# Reshaping a minibinder against a PilZ domain-containing protein

The starting design was a 93-residue minibinder that lay against its target, a PilZ domain-containing protein from Pseudomonadaceae, mainly through one strand and one helix. All structures and binding effects described here were computed, not measured.

Target sequence: MSFHDQQYSEKRDFMRMTMDTSARLSTGDLELDVVCRDLSNQGALVISQQPVTEGATVGLTISSPTPGLQGLQAKGDVVRCEPEDNGQFSIGLRFDSLS

Starting design: SNHKIKKQKVKLEIAHEGTSLELILEIEIEGGVVTPTAAILKENGKILLKKKNKSDFTEKSLKKVKDYIKELIKILKKTGNEAWARYLEMLFN

In silico complex, binder last:
């Protein structure tokens, strides 16, 4: 018997969503349209046309596909900001809260 | 014209009490109406349903997708993930 098959040492719930959803990223007085690629309770990966300083406090709003309904709101920090070959920026976020 | 048809692809993975659930869903959104155009539903790696395009969906298979999503919502509420549960309800209310 394989330990991997019988031992879910993290028999904890987890949830992860991969998507290509438009979102708004806010930091200080700056608000950006971004695309959310990956989302969990712990953080997100977003694609932006502009960089955002690593360590910056941010809010992320992921729109509902249904008009008039509130989507997901997250608050946290930028933990990575890396340029991509196409001139966009891959931004990693760590969440303090998600609602 | 680019008349208000939005397309979205979502993959959702949930692990709960040793069970792994996976939803891969492609949708079209027009005027607030969500129409699935592709879906893969899995439980512990086993494919429960697979539809590759809009015309592959029947009333029965649409019900299977909705019932699967309702089960995901139950798990999310039970585990305290209300924001996620609310988000899924908006996809197929």

The binder's first strand paired with a target strand, with K11, E13 and A15 making backbone hydrogen bonds to target T18, R16 and F14, respectively. From the binder's second helix, W84 nestled among target M15, M17, L39 and their neighbours, while Y87 met target M17, P65 and L72. Every swap below is in the binder.

## Round 1: W84F

In the presence of W84F, predicted binding appeared enhanced over the start. The smaller ring kept most of tryptophan's packing, including target M15, M17 and L39, but gave up target L72 and a hydrogen bond to target N41. That bond was apparently dispensable on this largely nonpolar patch, though the contacts do not explain the gain. This design became the running best.

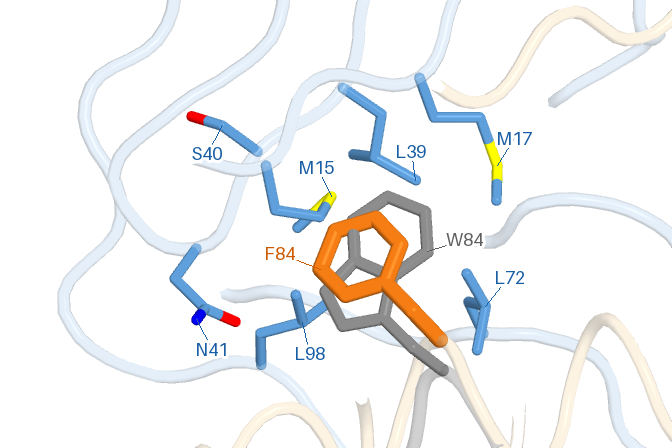
W84F beside target M15, M17, L39 and N41, with the old side chain gray, the new one orange and target residues blue. Only one of the repeated predictions is pictured each time, with dashes for its possible hydrogen bonds; the discussion ignores those that don't recur across predictions.

## Round 2: A15G

With A15G applied, binding was predicted to be maintained. Glycine lost alanine's packing against target F14 but kept the backbone hydrogen bond to it, suggesting that the methyl group added little at this first-strand position. The swap was not kept.

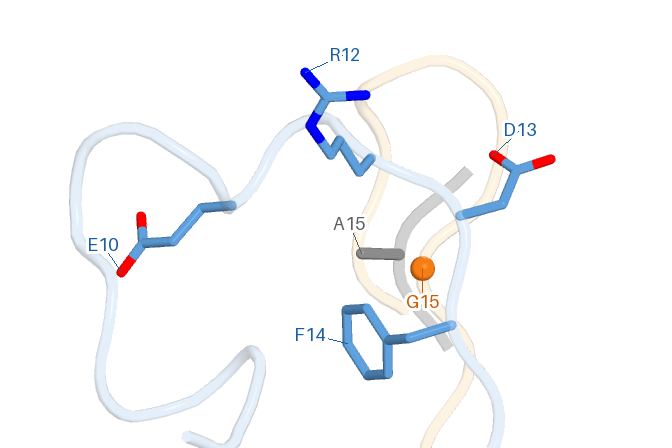
A15G near target R12, D13 and F14.

## Round 3: L91V

In this binder, L91V did not appreciably alter computed binding. The shorter side chain still reached target P65 from the second helix, although binder M90 lost touch with target S64 and P65. The running best retained leucine.

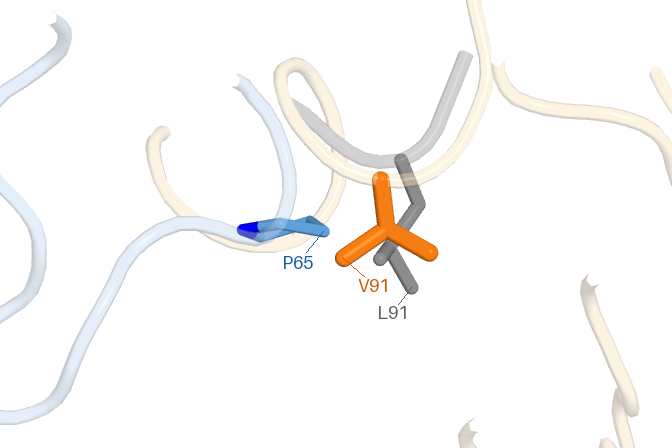
L91V beside target P65.

## Round 4: A15K

The A15K variant was predicted to bind on par with the running best. Like alanine, lysine lay against target F14 and bonded to its backbone. Strand pairing uses main-chain atoms, which may explain why such different residues were tolerated here. Alanine stayed.

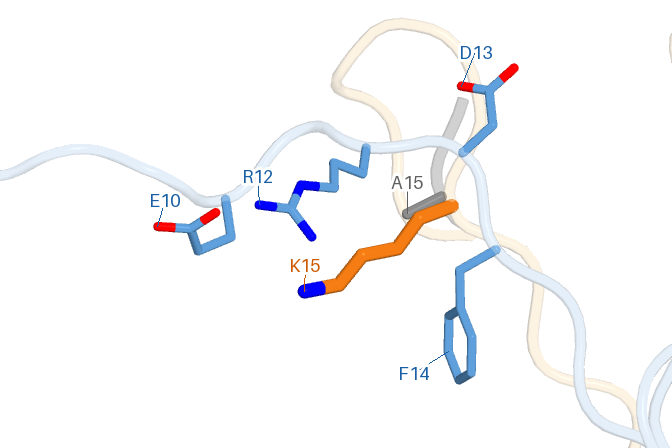
A15K near target E10, D13 and F14.

## Round 5: E17K/M90L

Consider E17K/M90L, which improved modelled binding. At binder loop position 17, the charge reversed while the backbone hydrogen bond to target D13 persisted. In the second helix, methionine had rested on target S64 and P65, whereas leucine met target I62, S64 and G71. Leucine against isoleucine is a plausible hydrophobic gain, but neither swap was tested alone. Both entered the running best.

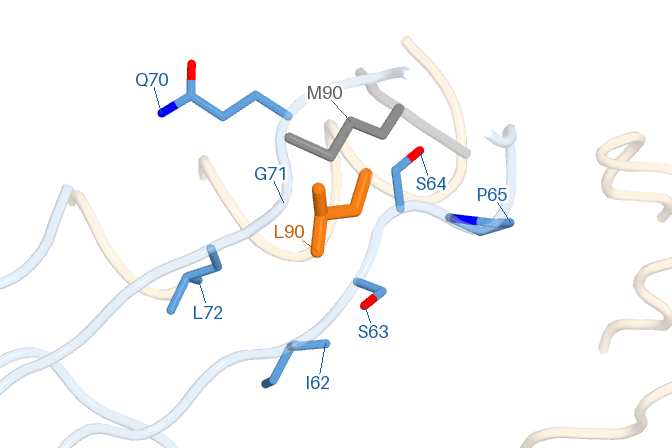
M90L among target I62, S64, P65 and G71.

## Round 6: K11L

Next came K11L, and predicted binding worsened. Leucine preserved the strand's backbone bond to target T18 and added packing against it. Elsewhere, binder I14 and N81 lost contact with target M15 while binder L12 gained it. These mixed changes offer no clear cause, and the swap was dropped.

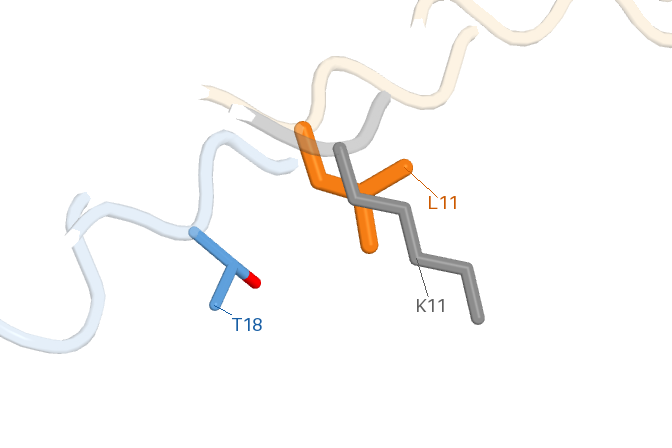
K11L beside target T18.

## Round 7: V34I/Y87F

In the presence of V34I/Y87F, computed binding appeared greatly diminished. Position 34, in the binder's third strand, touched target P65 either way. In the running best, Y87 lay against target M17, M19, T21, L39 and I62 and hydrogen-bonded to that threonine. Phenylalanine, lacking the hydroxyl, lost the bond and met target M17, I62 and L72. This makes Y87F the likelier cause, though it was not isolated. Neither swap was kept.

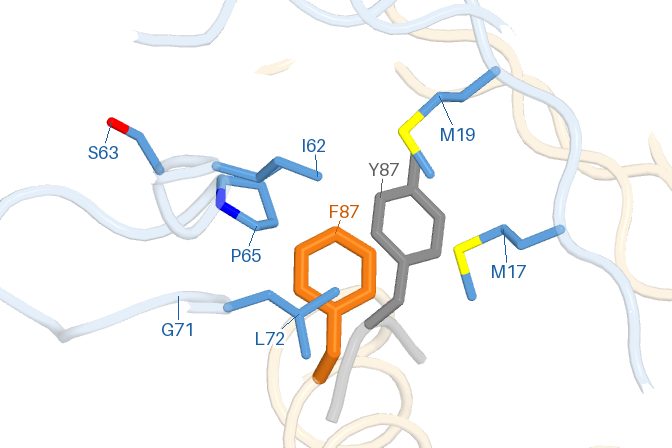
Y87F among target M17, M19, I62 and L72.

## Round 8: E13R

With E13R applied, binding was predicted to be reduced. Arginine kept the strand's backbone bond to target R16 and added contact with target F14. Placing a positive charge where a negative one had been, close to target R16, may have outweighed that extra packing. Glutamate stayed.

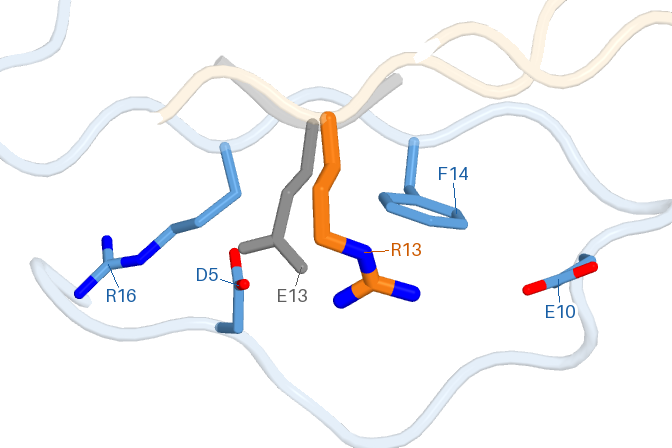
E13R near target F14 and R16.

## Round 9: H16Y/R86Y

In this binder, H16Y/R86Y reduced modelled binding. First-strand position 16 only grazed target D13 before and after. In the second helix, arginine had hydrogen-bonded to the backbone of target G71 and S99, whereas tyrosine merely brushed target L69 and Q70. Giving up those bonds without solid packing in return may have hurt, but either swap could be responsible. Both were discarded.

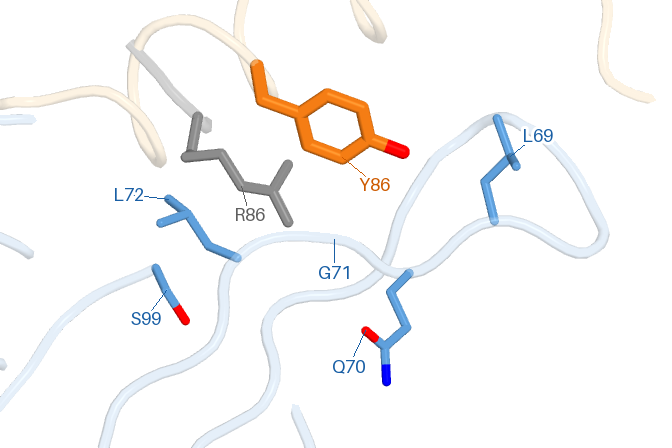
R86Y near target L69, Q70, G71 and S99.

## Round 10: K6S/F84I

The K6S/F84I variant was expected to bind about as well as the running best. Neither residue at first-strand position 6 made lasting contact with the target. Isoleucine at 84 lost the ring's contact with target R16 but retained target M15, M17, L39 and S40, hinting that an aliphatic group could also cover this patch. The pair was not adopted.

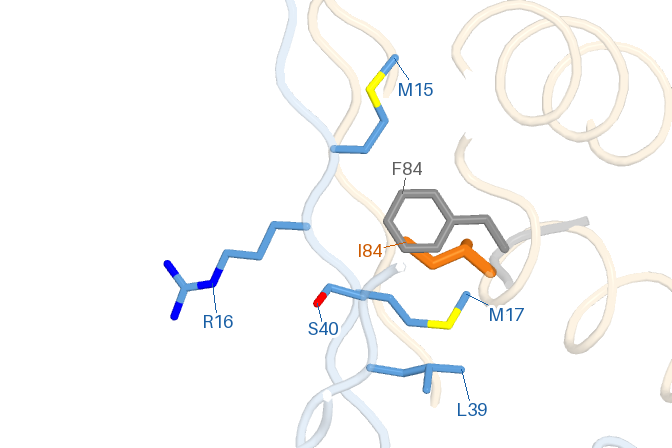
F84I among target M15, R16, M17, L39 and S40.

## Round 11: E82A/F84Y

Consider E82A/F84Y, which left predicted binding about the same. Second-helix position 82 bonded to target N41 through its backbone, and alanine did so too. Tyrosine at 84 preserved phenylalanine's packing and added hydrogen bonds to the backbone of target M15, M17 and L39. Those bonds may only have repaid the cost of taking a hydroxyl out of water. The running best stood.

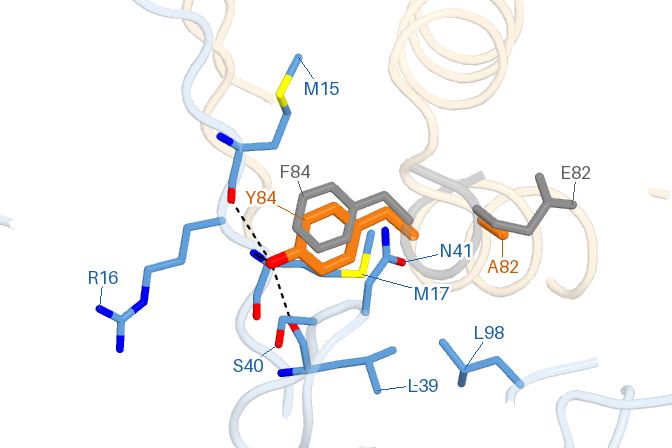
F84Y and E82A near target M15, M17, L39 and N41.

## Round 12: Y87V

For Y87V, the computed consequence was far weaker binding. Valine reached only target M17, giving up target M19, L39 and I62, along with the packing and hydrogen bond at target T21. Together with round 7, this suggests that the site needed tyrosine's long ring and probably its polar tip. Tyrosine stayed.

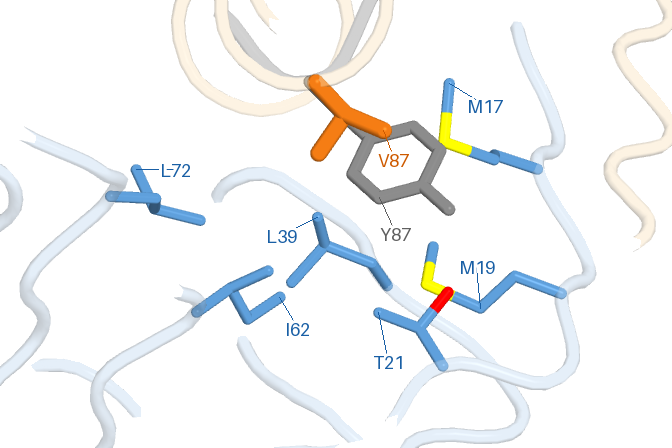
Y87V among target M17, M19, T21, L39 and I62.

## Round 13: R86I

In the presence of R86I, modelled binding appeared unaffected. Isoleucine traded arginine's hydrogen bonds to the backbone of target G71 and S99 for packing against target L72 and S99. Those bonds therefore seemed replaceable, perhaps because nonpolar contact compensated. The swap was not carried forward.

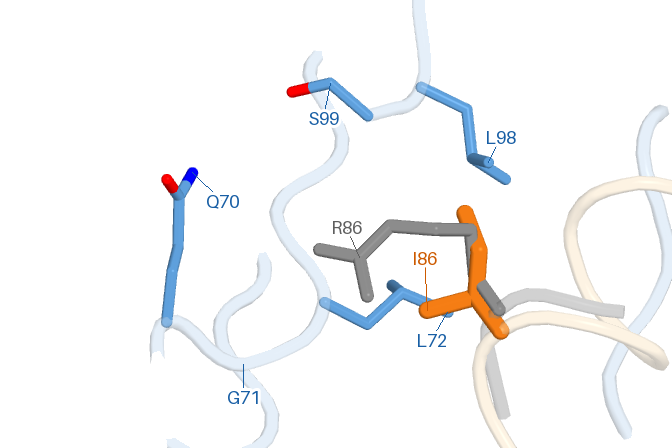
R86I near target G71, L72 and S99.

## Round 14: A83R/L90F

With A83R/L90F applied, binding was predicted to fall sharply. Alanine in the second helix had tucked against target S40, N41 and L98, with its backbone bonded to that asparagine. Arginine instead lay against target L72 and A74 and bonded to the backbone of target S97 and S99. Phenylalanine at 90 exchanged target I62 for Q70. Either larger residue might have disturbed the seating of the helix, and both were rejected.

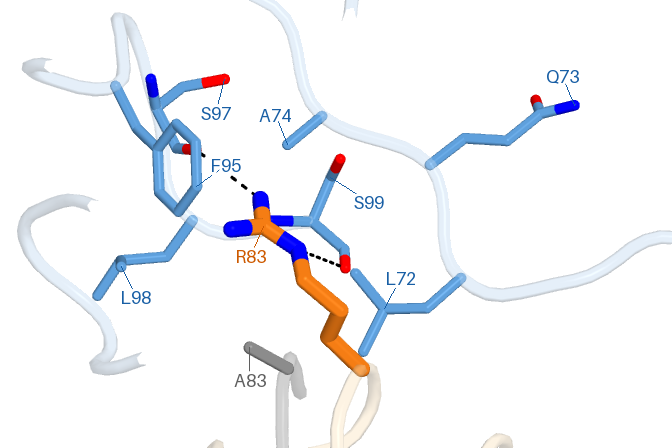
A83R near target L72, A74, S97 and S99.

## Round 15: A83Q

In this binder, A83Q reduced predicted binding. Glutamine kept target L98, met target L72 and Q73, and bonded to the latter's backbone. Like arginine, it lost alanine's contacts with target S40 and N41, and binder K9 also lost its bonds to target D20. This lone swap suggests that a small residue at 83 let the helix sit close. Alanine remained.

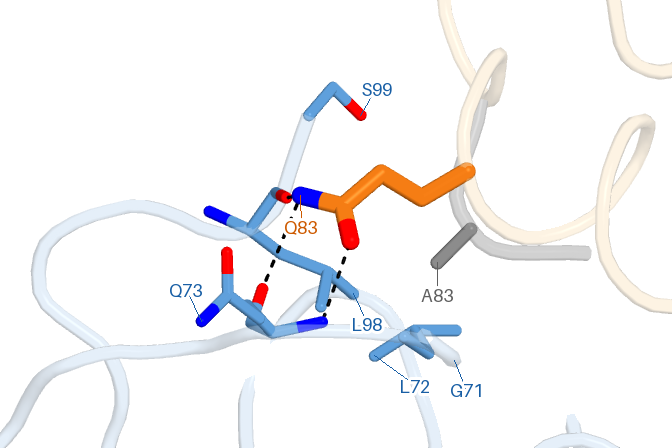
A83Q near target L72, Q73 and L98, with the old binder superimposed on the new pose.

## Round 16: K6Q

The K6Q variant was predicted to bind more loosely than the running best. Neither lysine nor glutamine engaged the target consistently. Packing shifted elsewhere, with binder I14 leaving target M15 and binder V34 leaving target P65, but nothing at position 6 explains the result. The swap was dropped.

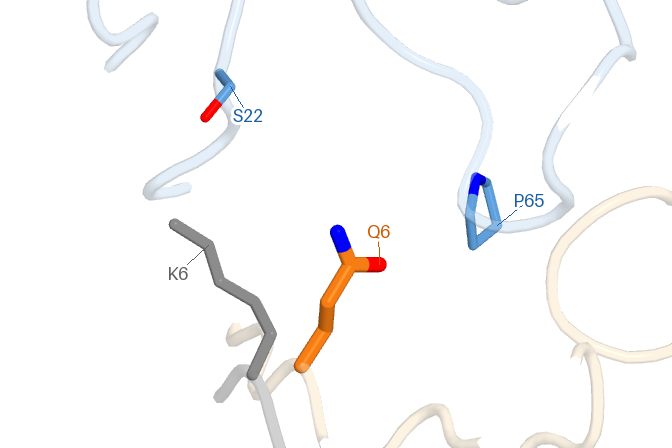
K6Q shown with target S22 and P65.

## Round 17: L12K

Consider L12K, which greatly worsened computed binding. Leucine in the first strand had rested on target M17. Lysine touched both target M15 and M17, while binder V10 lost its hold on the latter. Burying a charge beside nonpolar methionines probably cost much more than the added contact returned. Leucine stayed.

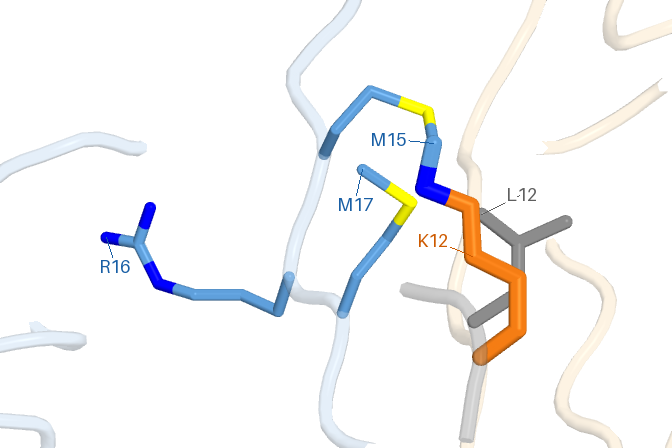
L12K beside target M15, R16 and M17.

## Round 18: F84W

With F84W, which restored the starting residue, predicted binding held. Tryptophan covered the same target residues as phenylalanine and added a hydrogen bond to the backbone of target L39. Phenylalanine's advantage in round 1 may thus have depended on the surrounding design, which had since changed. The running best kept F84.

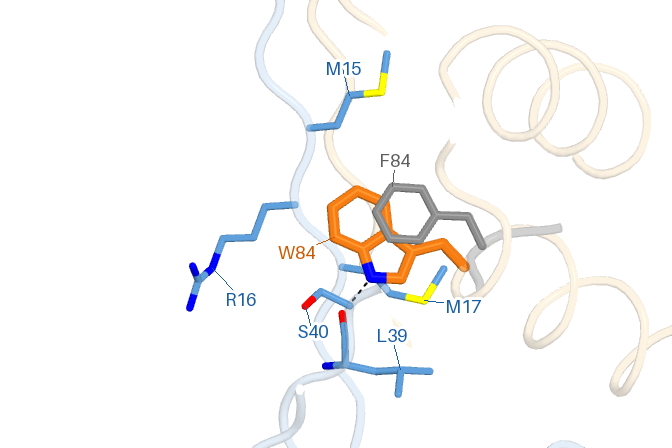
F84W among target M15, M17, L39 and S40.

## Round 19: L91F

In the presence of L91F, modelled binding appeared enhanced. Leucine had only skimmed target P65 in the running best, whereas phenylalanine settled against it, with no contact changes elsewhere. Aromatic faces stack well on proline rings, which may explain a gain that valine had not delivered. This design became the running best.

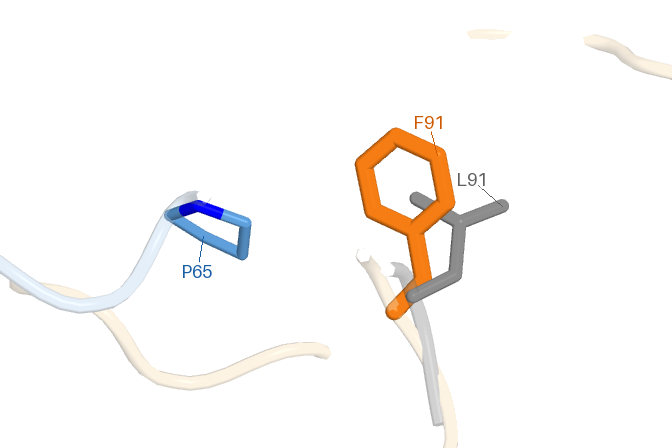
L91F beside target P65.

## The resulting design

The best design overall carried E17K/W84F/M90L/L91F. It was predicted to bind far better than the start, and its interface was modelled with confidence.

Final design: SNHKIKKQKVKLEIAHKGTSLELILEIEIEGGVVTPTAAILKENGKILLKKKNKSDFTEKSLKKVKDYIKELIKILKKTGNEAFARYLELFFN

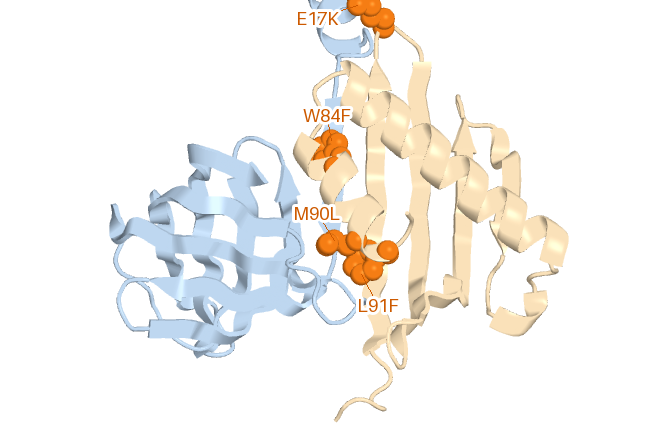
The whole final complex, with the target pale blue, the binder pale orange and side chains that differ from the start as orange spheres.

## What this target wants from a binder

The predictions favored a binder strand whose positions 9, 11, 13 and 15 paired with the backbone of target D20, T18, R16 and F14. Nonpolar binder V10, L12 and I14 covered the target's methionines. Position 15 tolerated varied side chains, whereas lysine fared better than leucine at 11, and glutamate better than arginine at 13.

On the binder's second helix, they favored a small residue at 83, a bulky hydrophobic one at 84, and tyrosine at 87 to combine broad packing with a hydrogen bond to target T21. Position 86 accepted arginine or isoleucine. Phenylalanine at 91 suited target P65, and leucine at 90 reached target I62, though its benefit was seen only together with E17K.

The predictions argued most strongly against putting lysine at binder position 12 or shrinking Y87, and also against lengthening A83 or placing a positive charge opposite target R16. Added contacts alone were a poor guide to predicted binding, which seemed to depend more on each side chain's size, charge and polarity suiting its surroundings.